The target is a low molecular weight phosphatase family protein from Kiloniella.

Target sequence: MAQKPVHVLFLSTANSARSLIAETLLRDFGGGRVRTFSAGTQPDGQMLPLVEEFLEAKGYDTAGLFSKTHKLFMEDGAPDIDLVISISAPDENEPVLGPLGALRVHWQMPSIHALKASSDQKRFIKIIYKQLEDSICQALQPSWDGLSARDVQRLFEQVGPVTQQGNKLDNEFVPERYFGDFTGTELALA

Starting binder sequence: MKLDFTEEERKELRRLLEEARRAYRKIFEAEKQGDKEKTAKYAKKFLDLFEEIQKLFYRVKKRQKQ

Backbone model:
Amino acid sequence: MAQKPVHVLFLSTANSARSLIAETLLRDFGGGRVRTFSAGTQPDGQMLPLVEEFLEAKGYDTAGLFSKTHKLFMEDGAPDIDLVISISAPDENEPVLGPLGALRVHWQMPSIHALKASSDQKRFIKIIYKQLEDSICQALQPSWDGLSARDVQRLFEQVGPVTQQGNKLDNEFVPERYFGDFTGTELALA
Amino acid sequence: MKLDFTEEERKELRRLLEEARRAYRKIFEAEKQGDKEKTAKYAKKFLDLFEEIQKLFYRVKKRQKQ
């Protein structure tokens, strides 16, 4: 029995870097398991040129990637969304934004916009990309056969950048897997 | 690939990870407060620490090839 793809919306503030990178990665690595989207709560209206350059250099198709408002996903005729993955700074009482019926995951990642020098932004884009790649690939590693949308939500909750334990205290720790090729070495150090 | 860290290298890695985690957390604290200067300061500190961790891994990997 063929399963319908899980519709995933990555939601950030500007929708110009973090959420577009995540959309790209899940789109390409997830295949038929997913339909991917992104949006912003306060969109800039364009992808950052350094992000576009980075993704194109990696061989990704960027033609359909752009900054857009989350309100588009709340209109009649919008695609149904099963899971919203918010990518933002921590917000202890953040209002629920985006489609009301969707399951939610929160990934804590800092915004690139605080960095003024393009060389620093390029360094940060590489780290953001690696963190998102590691998290997304881990979520896709098990088979999704027979999984409900809530099961998929749990996969993304367990592997997200920074947020690993589902406990607010644990959400403040930076997981070691964000630092390059640490997987085997991190286990040896424990 | 499994890397064999010496005792001194493990101590250095643990210190760098603690510093990087603290810097990363401070980015979020500064963003929450709307303090753009502190946000940039701790973001740059995190970048530098992340690179120091990567350099440590490179040194260990190179040593093990001998």

All structures here are computed, and each mutation's effect is inferred from how a predictive model rates the interface, not from measurement.

## Round 1: A20R+E31D+L47H

The binder's Ala20 grazes target Val174, Glu31 touches target Pro110 and hydrogen-bonds to the Ser111 backbone, and Leu47 lies against target Leu115, Asp120, Arg123 and Phe124. With these mutations, the binder ends up binding far worse in the prediction. No reliable pose emerges. Polar histidine may suit the largely greasy site of Leu47 poorly, and the starting sequence remains the working design.

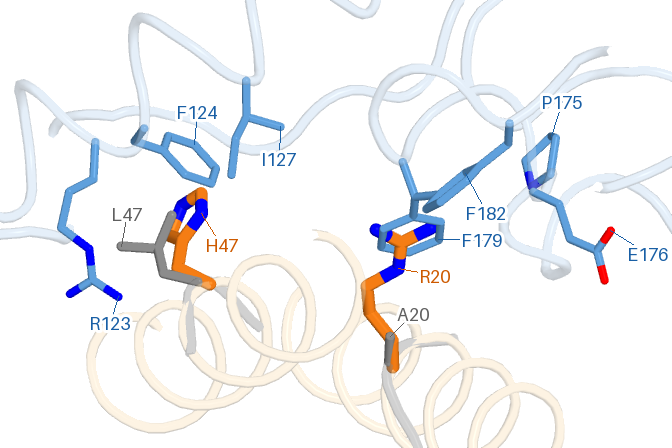
L47H and A20R, overlaid on the earlier pose near target Arg123, Phe124 and Phe179, with old side chains gray, new ones orange and target residues blue. In every panel, a dashed line is a polar contact in that particular model; the text counts only contacts that most of the models share.

## Round 2: E31D+A40I+A43T

Besides Glu31, this round changes Ala40, which skims target Ala114 and Leu115, and Ala43, which rests on Leu115. Carrying these mutations, the binder is expected to attach less firmly. Ile40 meets Ala114 and Thr43 keeps Leu115, but the pose shifts and Asp31 has no steady partner, probably because it is too short. The mutations are dropped.

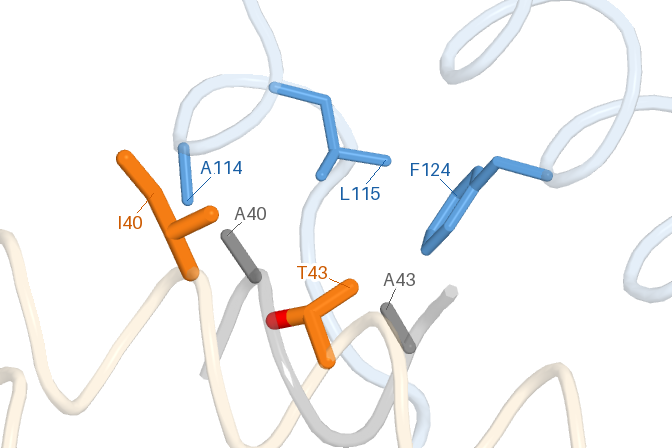
A43T and A40I beside target Ala114, Leu115 and Phe124.

## Round 3: F28V+I53V

The binder's Phe28 covers target Ala89, Pro90, Gln108, Met109, Pro110 and Val162, while Ile53 touches target Phe179. When both become valine, predicted affinity falls sharply. The model cannot place the variant with confidence, and it is discarded. Valine plausibly leaves much of the ring's broad footprint uncovered.

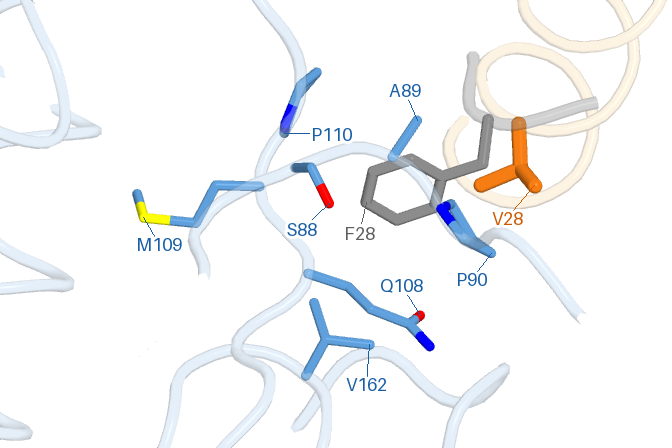
F28V, overlaid on the earlier pose near target Pro90, Met109 and Pro110.

## Round 4: L47I+K61F

The binder's Leu47 sits on the target surface around Phe124, and Lys61 has no steady partner. Modelled binding is enhanced by this pair. The pose shifts, Ile47 trades target Asp120 for Ile127, and Phe61 reaches target Phe182 and Leu187. Either change may help by burying more nonpolar surface. This becomes the working design.

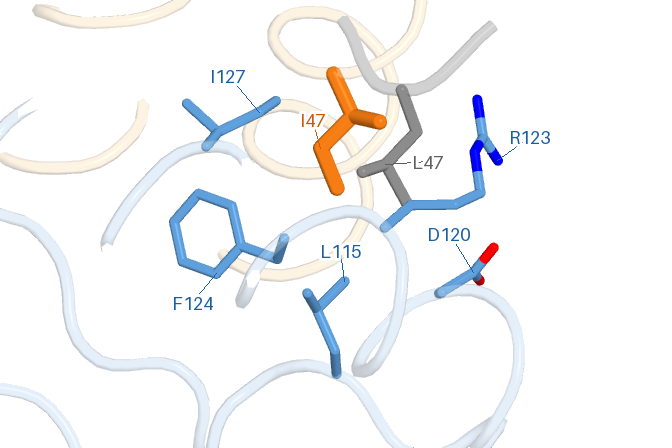
L47I among target Leu115, Arg123, Phe124 and Ile127.

## Round 5: I27L+F50Y

The binder's Ile27 rests on target Pro110, and Phe50 on target Ile127, Tyr178 and Phe179. These substitutions greatly destabilize the predicted complex, leaving no dependable pose. Both look conservative, but leucine moves a branch point and tyrosine brings a hydroxyl to a hydrophobic site. Neither is kept.

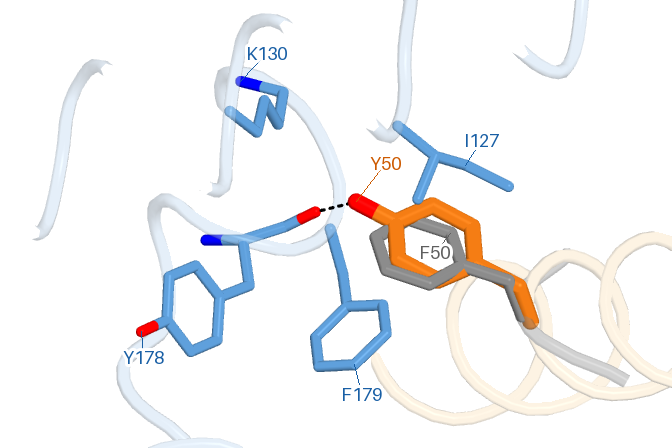
F50Y near target Ile127, Lys130, Tyr178 and Phe179.

## Round 6: I27M+I47L

Ile27 again gives up its place on target Pro110, and Ile47, beside target Phe124 and Ile127, reverts to leucine. The binder ends up binding far worse in the model, with no settled placement, and the working design stands. Since Leu47 supported a pose in the starting binder, Met27 is the likelier cause.

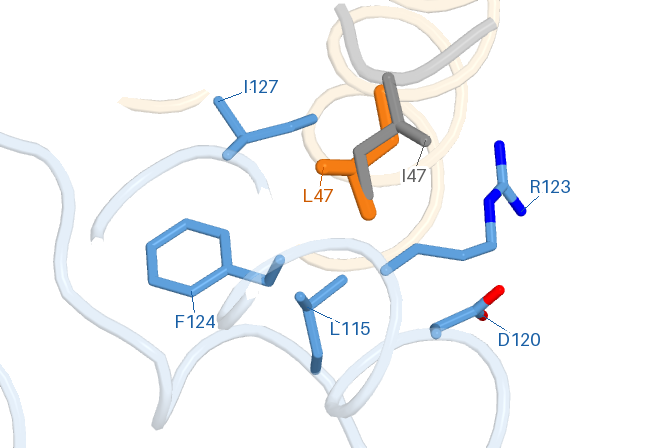
I47L among target Leu115, Arg123, Phe124 and Ile127.

## Round 7: E31H+D48T+F57M

The binder's Glu31 hydrogen-bonds to target Ser111, Asp48 forms a salt bridge with target Arg123, and Phe57 touches target Val174, Phe179 and Phe182. So mutated, the binder is predicted to attach much less firmly. Its position is uncertain, and it is set aside. Losing a charge pair and an aromatic ring together may be too costly.

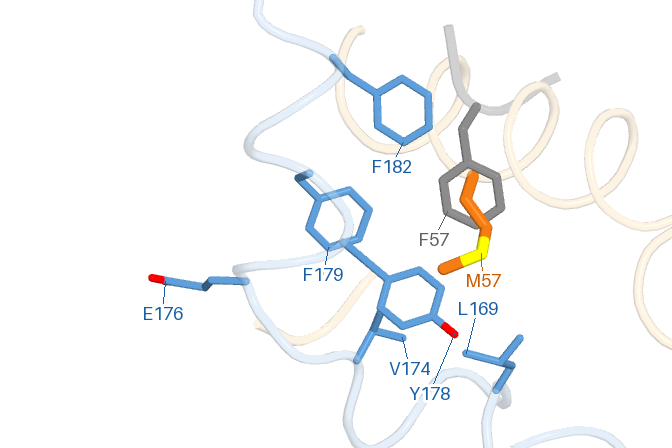
F57M near target Val174, Phe179 and Phe182.

## Round 8: K2L+A40G

The binder's Lys2 only brushes target Glu176, as Ala40 does target Ala114 and Leu115. With these mutations in place, computed affinity falls. The new residues make the same faint contacts, which explains little, though glycine may loosen the binder's second helix. The working design is unchanged.

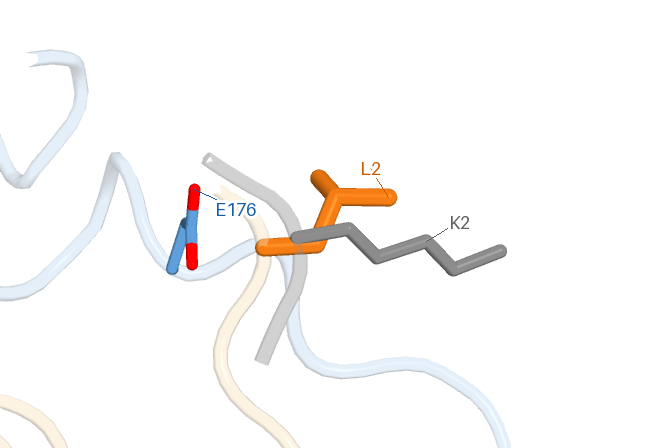
K2L beside target Glu176.

## Round 9: K2S+L13M

Lys2, near target Glu176, changes along with Leu13, which has no regular target contact. Predicted binding is strongly diminished. Ser2 has no steady partner and Met13 reaches target Phe173, but the pose shifts, separating binder Leu17 from target Val174 and binder Phe50 from target Tyr178. The new contact apparently fails to compensate, and the pair is dropped.

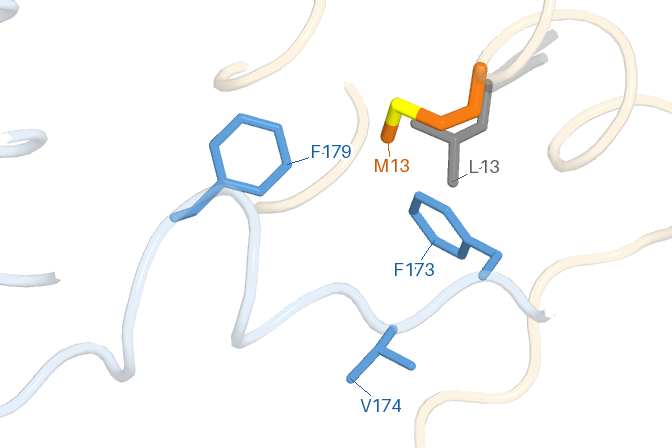
L13M near target Phe173, Val174 and Phe179.

## Round 10: R14Y+K36D

Neither Arg14 nor Lys36 of the binder touches the target consistently. Replacing them stabilizes the modelled complex, giving a new working design. Tyr14 still lacks a partner and Asp36 only grazes target His113 and Ala114, while binder Glu31 and Ala40 settle onto target Pro110 and Ala114, respectively. The benefit may be indirect, perhaps through reduced positive charge.

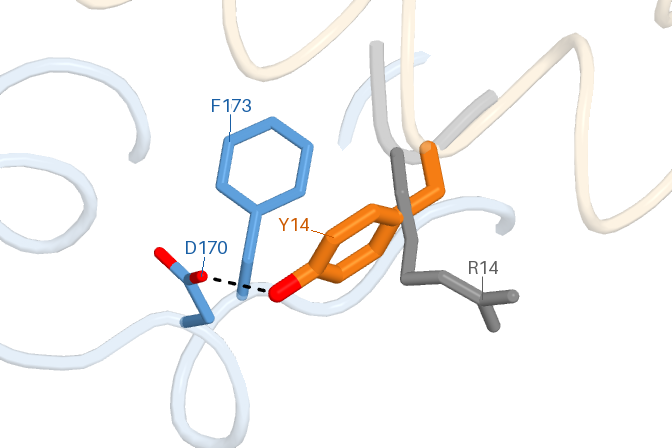
R14Y with target Asp170 and Phe173.

## Round 11: I27L+E31H+A40V

The binder's Ile27 and Glu31 both touch target Pro110, Glu31 also bonds to Ser111, and Ala40 meets target Ala114. This variant ends up binding far worse in the prediction, lacks a credible pose and is discarded. Leu27 and His31 each appeared in earlier losses, so either may disturb the fit around Pro110.

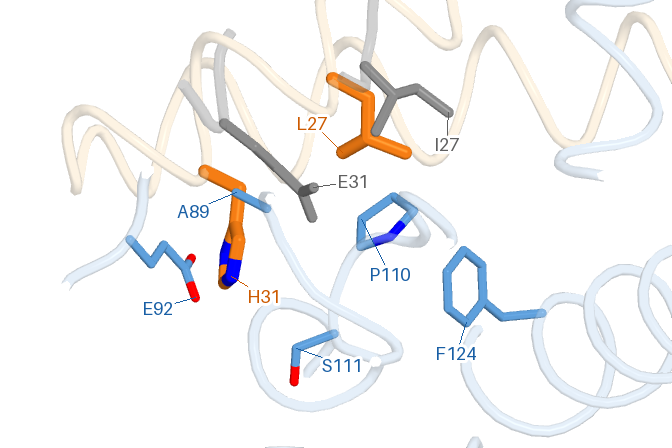
E31H and I27L near target Ala89, Pro110 and Ser111.

## Round 12: Y24F+F57H

The binder's Tyr24 touches target Pro110 and hydrogen-bonds to the Gln108 backbone, while Phe57 lies on target Glu176 and Phe179. Carrying both mutations, the binder is expected to attach much less firmly. In a shifted pose, Phe24 stays on Pro110 without the hydrogen bond, and His57 bonds to the backbone of target Asn171. Binder Phe50 and Ile53 both leave Phe179, suggesting that new polar contacts cannot replace this hydrophobic cluster. The working design stays.

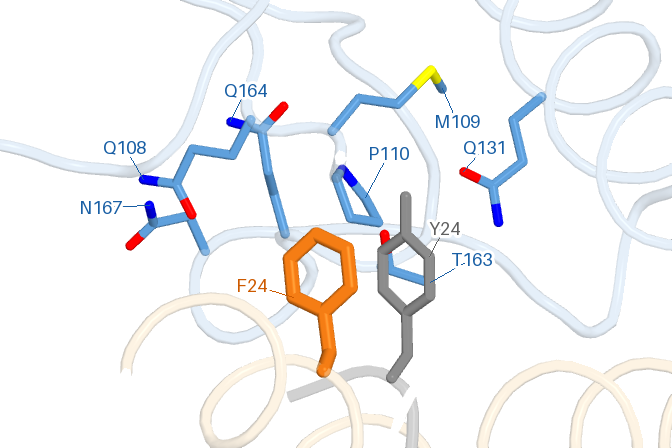
Y24F near target Gln108, Met109 and Pro110.

## Round 13: I27V+K32D+K44E

The binder's Ile27 sits on target Pro110, Lys32 skims target Pro90, and Lys44 touches target Leu115 and forms a salt bridge with Asp120. When these mutations go in, predicted affinity drops steeply and no trustworthy pose remains. Glu44 would probably repel Asp120, and valine may underfill position 27. None is retained.

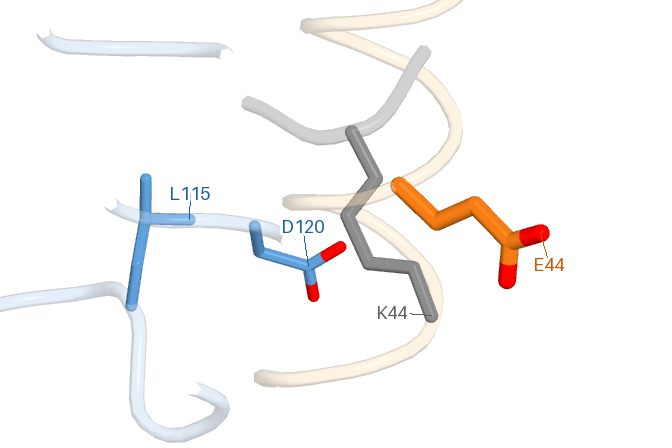
K44E beside target Leu115 and Asp120.

## Round 14: Y14H+E31I+A43M

The binder's Tyr14 has no steady partner, Glu31 contacts target Pro110 and Ser111, and Ala43 touches target Leu115. Computed binding is enhanced by this set, which becomes the working design. His14 remains unengaged, Ile31 lies on target Ala89, Pro90 and Asp91, and Met43 spans target Pro110, Ala114, Leu115 and Phe124. The wider nonpolar coverage plausibly outweighs the lost Ser111 hydrogen bond, though no mutation is tested alone.

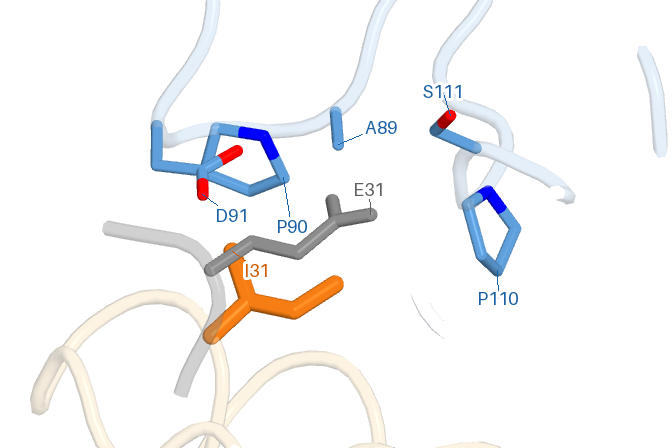
E31I near target Ala89, Pro90, Asp91 and Pro110.

## Round 15: R21F+F28Q

The binder's Arg21 hydrogen-bonds to the backbone of target Asp170, Phe173 and Val174, and Phe28 covers target Pro90 and Gln108 through Pro110. These mutations severely destabilize the predicted complex and are dropped. The pose shifts, with Phe21 on target Thr163 and Gly166, and Gln28 hydrogen-bonded to Gln108. Each site probably gets unsuitable chemistry: phenylalanine cannot donate arginine's hydrogen bonds, and glutamine lacks a broad nonpolar face.

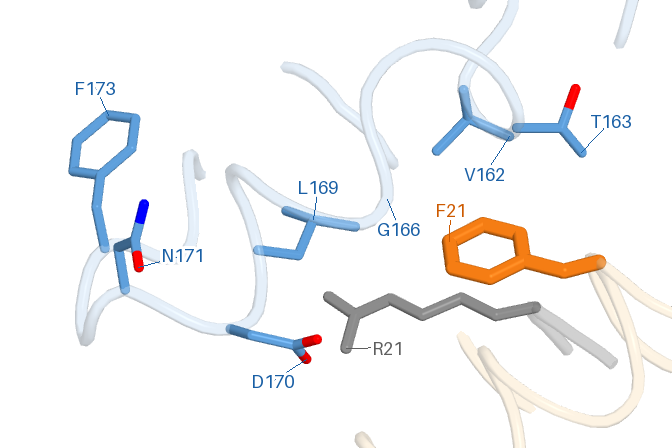
R21F near target Thr163, Gly166, Asp170 and Phe173.

## Round 16: L3Q+I27H

The binder's Leu3 rests on target Phe182, and Ile27 on target Pro110. With both replaced, the binder ends up binding far worse in the model. Gln3 has no lasting contact, and His27 merely grazes target Pro110 and Ala114, so polar side chains seem poor substitutes here. The working design is kept.

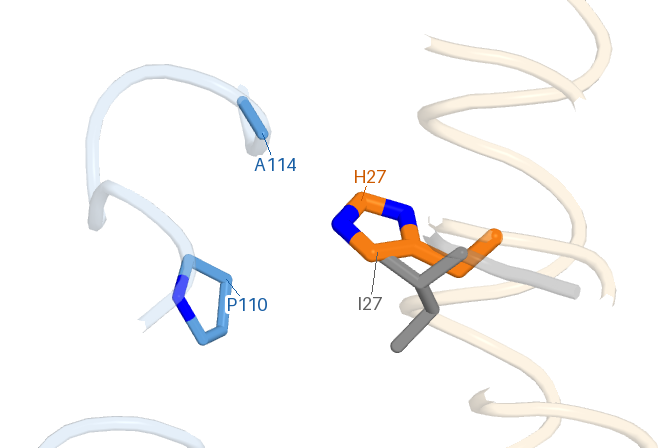
I27H beside target Pro110 and Ala114.

## What the predictions favor

The best design comes from round 14 and carries R14H+E31I+K36D+A43M+L47I+K61F. It has a confidently modelled interface and is predicted to bind far better than the starting binder.

Final sequence: MKLDFTEEERKELHRLLEEARRAYRKIFEAIKQGDDEKTAKYMKKFIDLFEEIQKLFYRVFKRQKQ

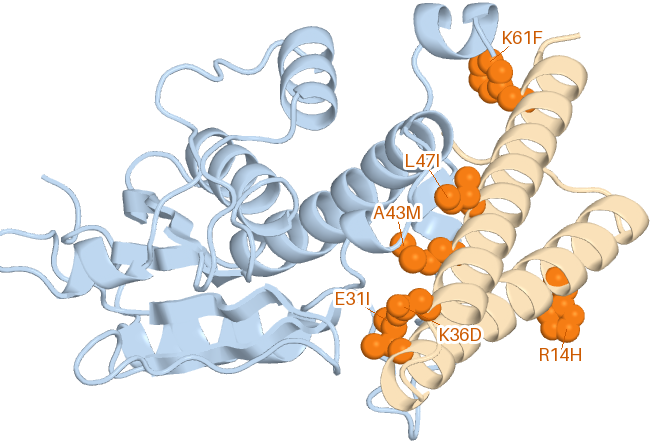
The final complex, with the target pale blue, the binder pale orange and side chains that differ from the start as orange spheres.

The predictions favor broad hydrophobic coverage from both binder helices. On the first, Tyr24, Ile27, Phe28 and Ile31 cover the target surface around Pro90 and Pro110. On the second, nonpolar Met43 and Ile47 meet target Phe124, and Phe50, Ile53 and Phe57 gather on target Phe179. Binder Phe61 extends this strip to target Leu187.

Charged binder residues complement the packing: Arg21 bonds to the target backbone at Asp170, Phe173 and Val174, Arg10 pairs with target Glu176, Arg25 with target Asp170, and Asp48 and Glu51 with target Arg123.

The models argue against replacing binder Ile27, since every variant that does so fares far worse. They also disfavor giving up the aromatic rings at binder positions 28 and 57, removing Arg21, or placing an acid at position 44, opposite target Asp120. Every round combines mutations, so these preferences for individual positions remain inferences.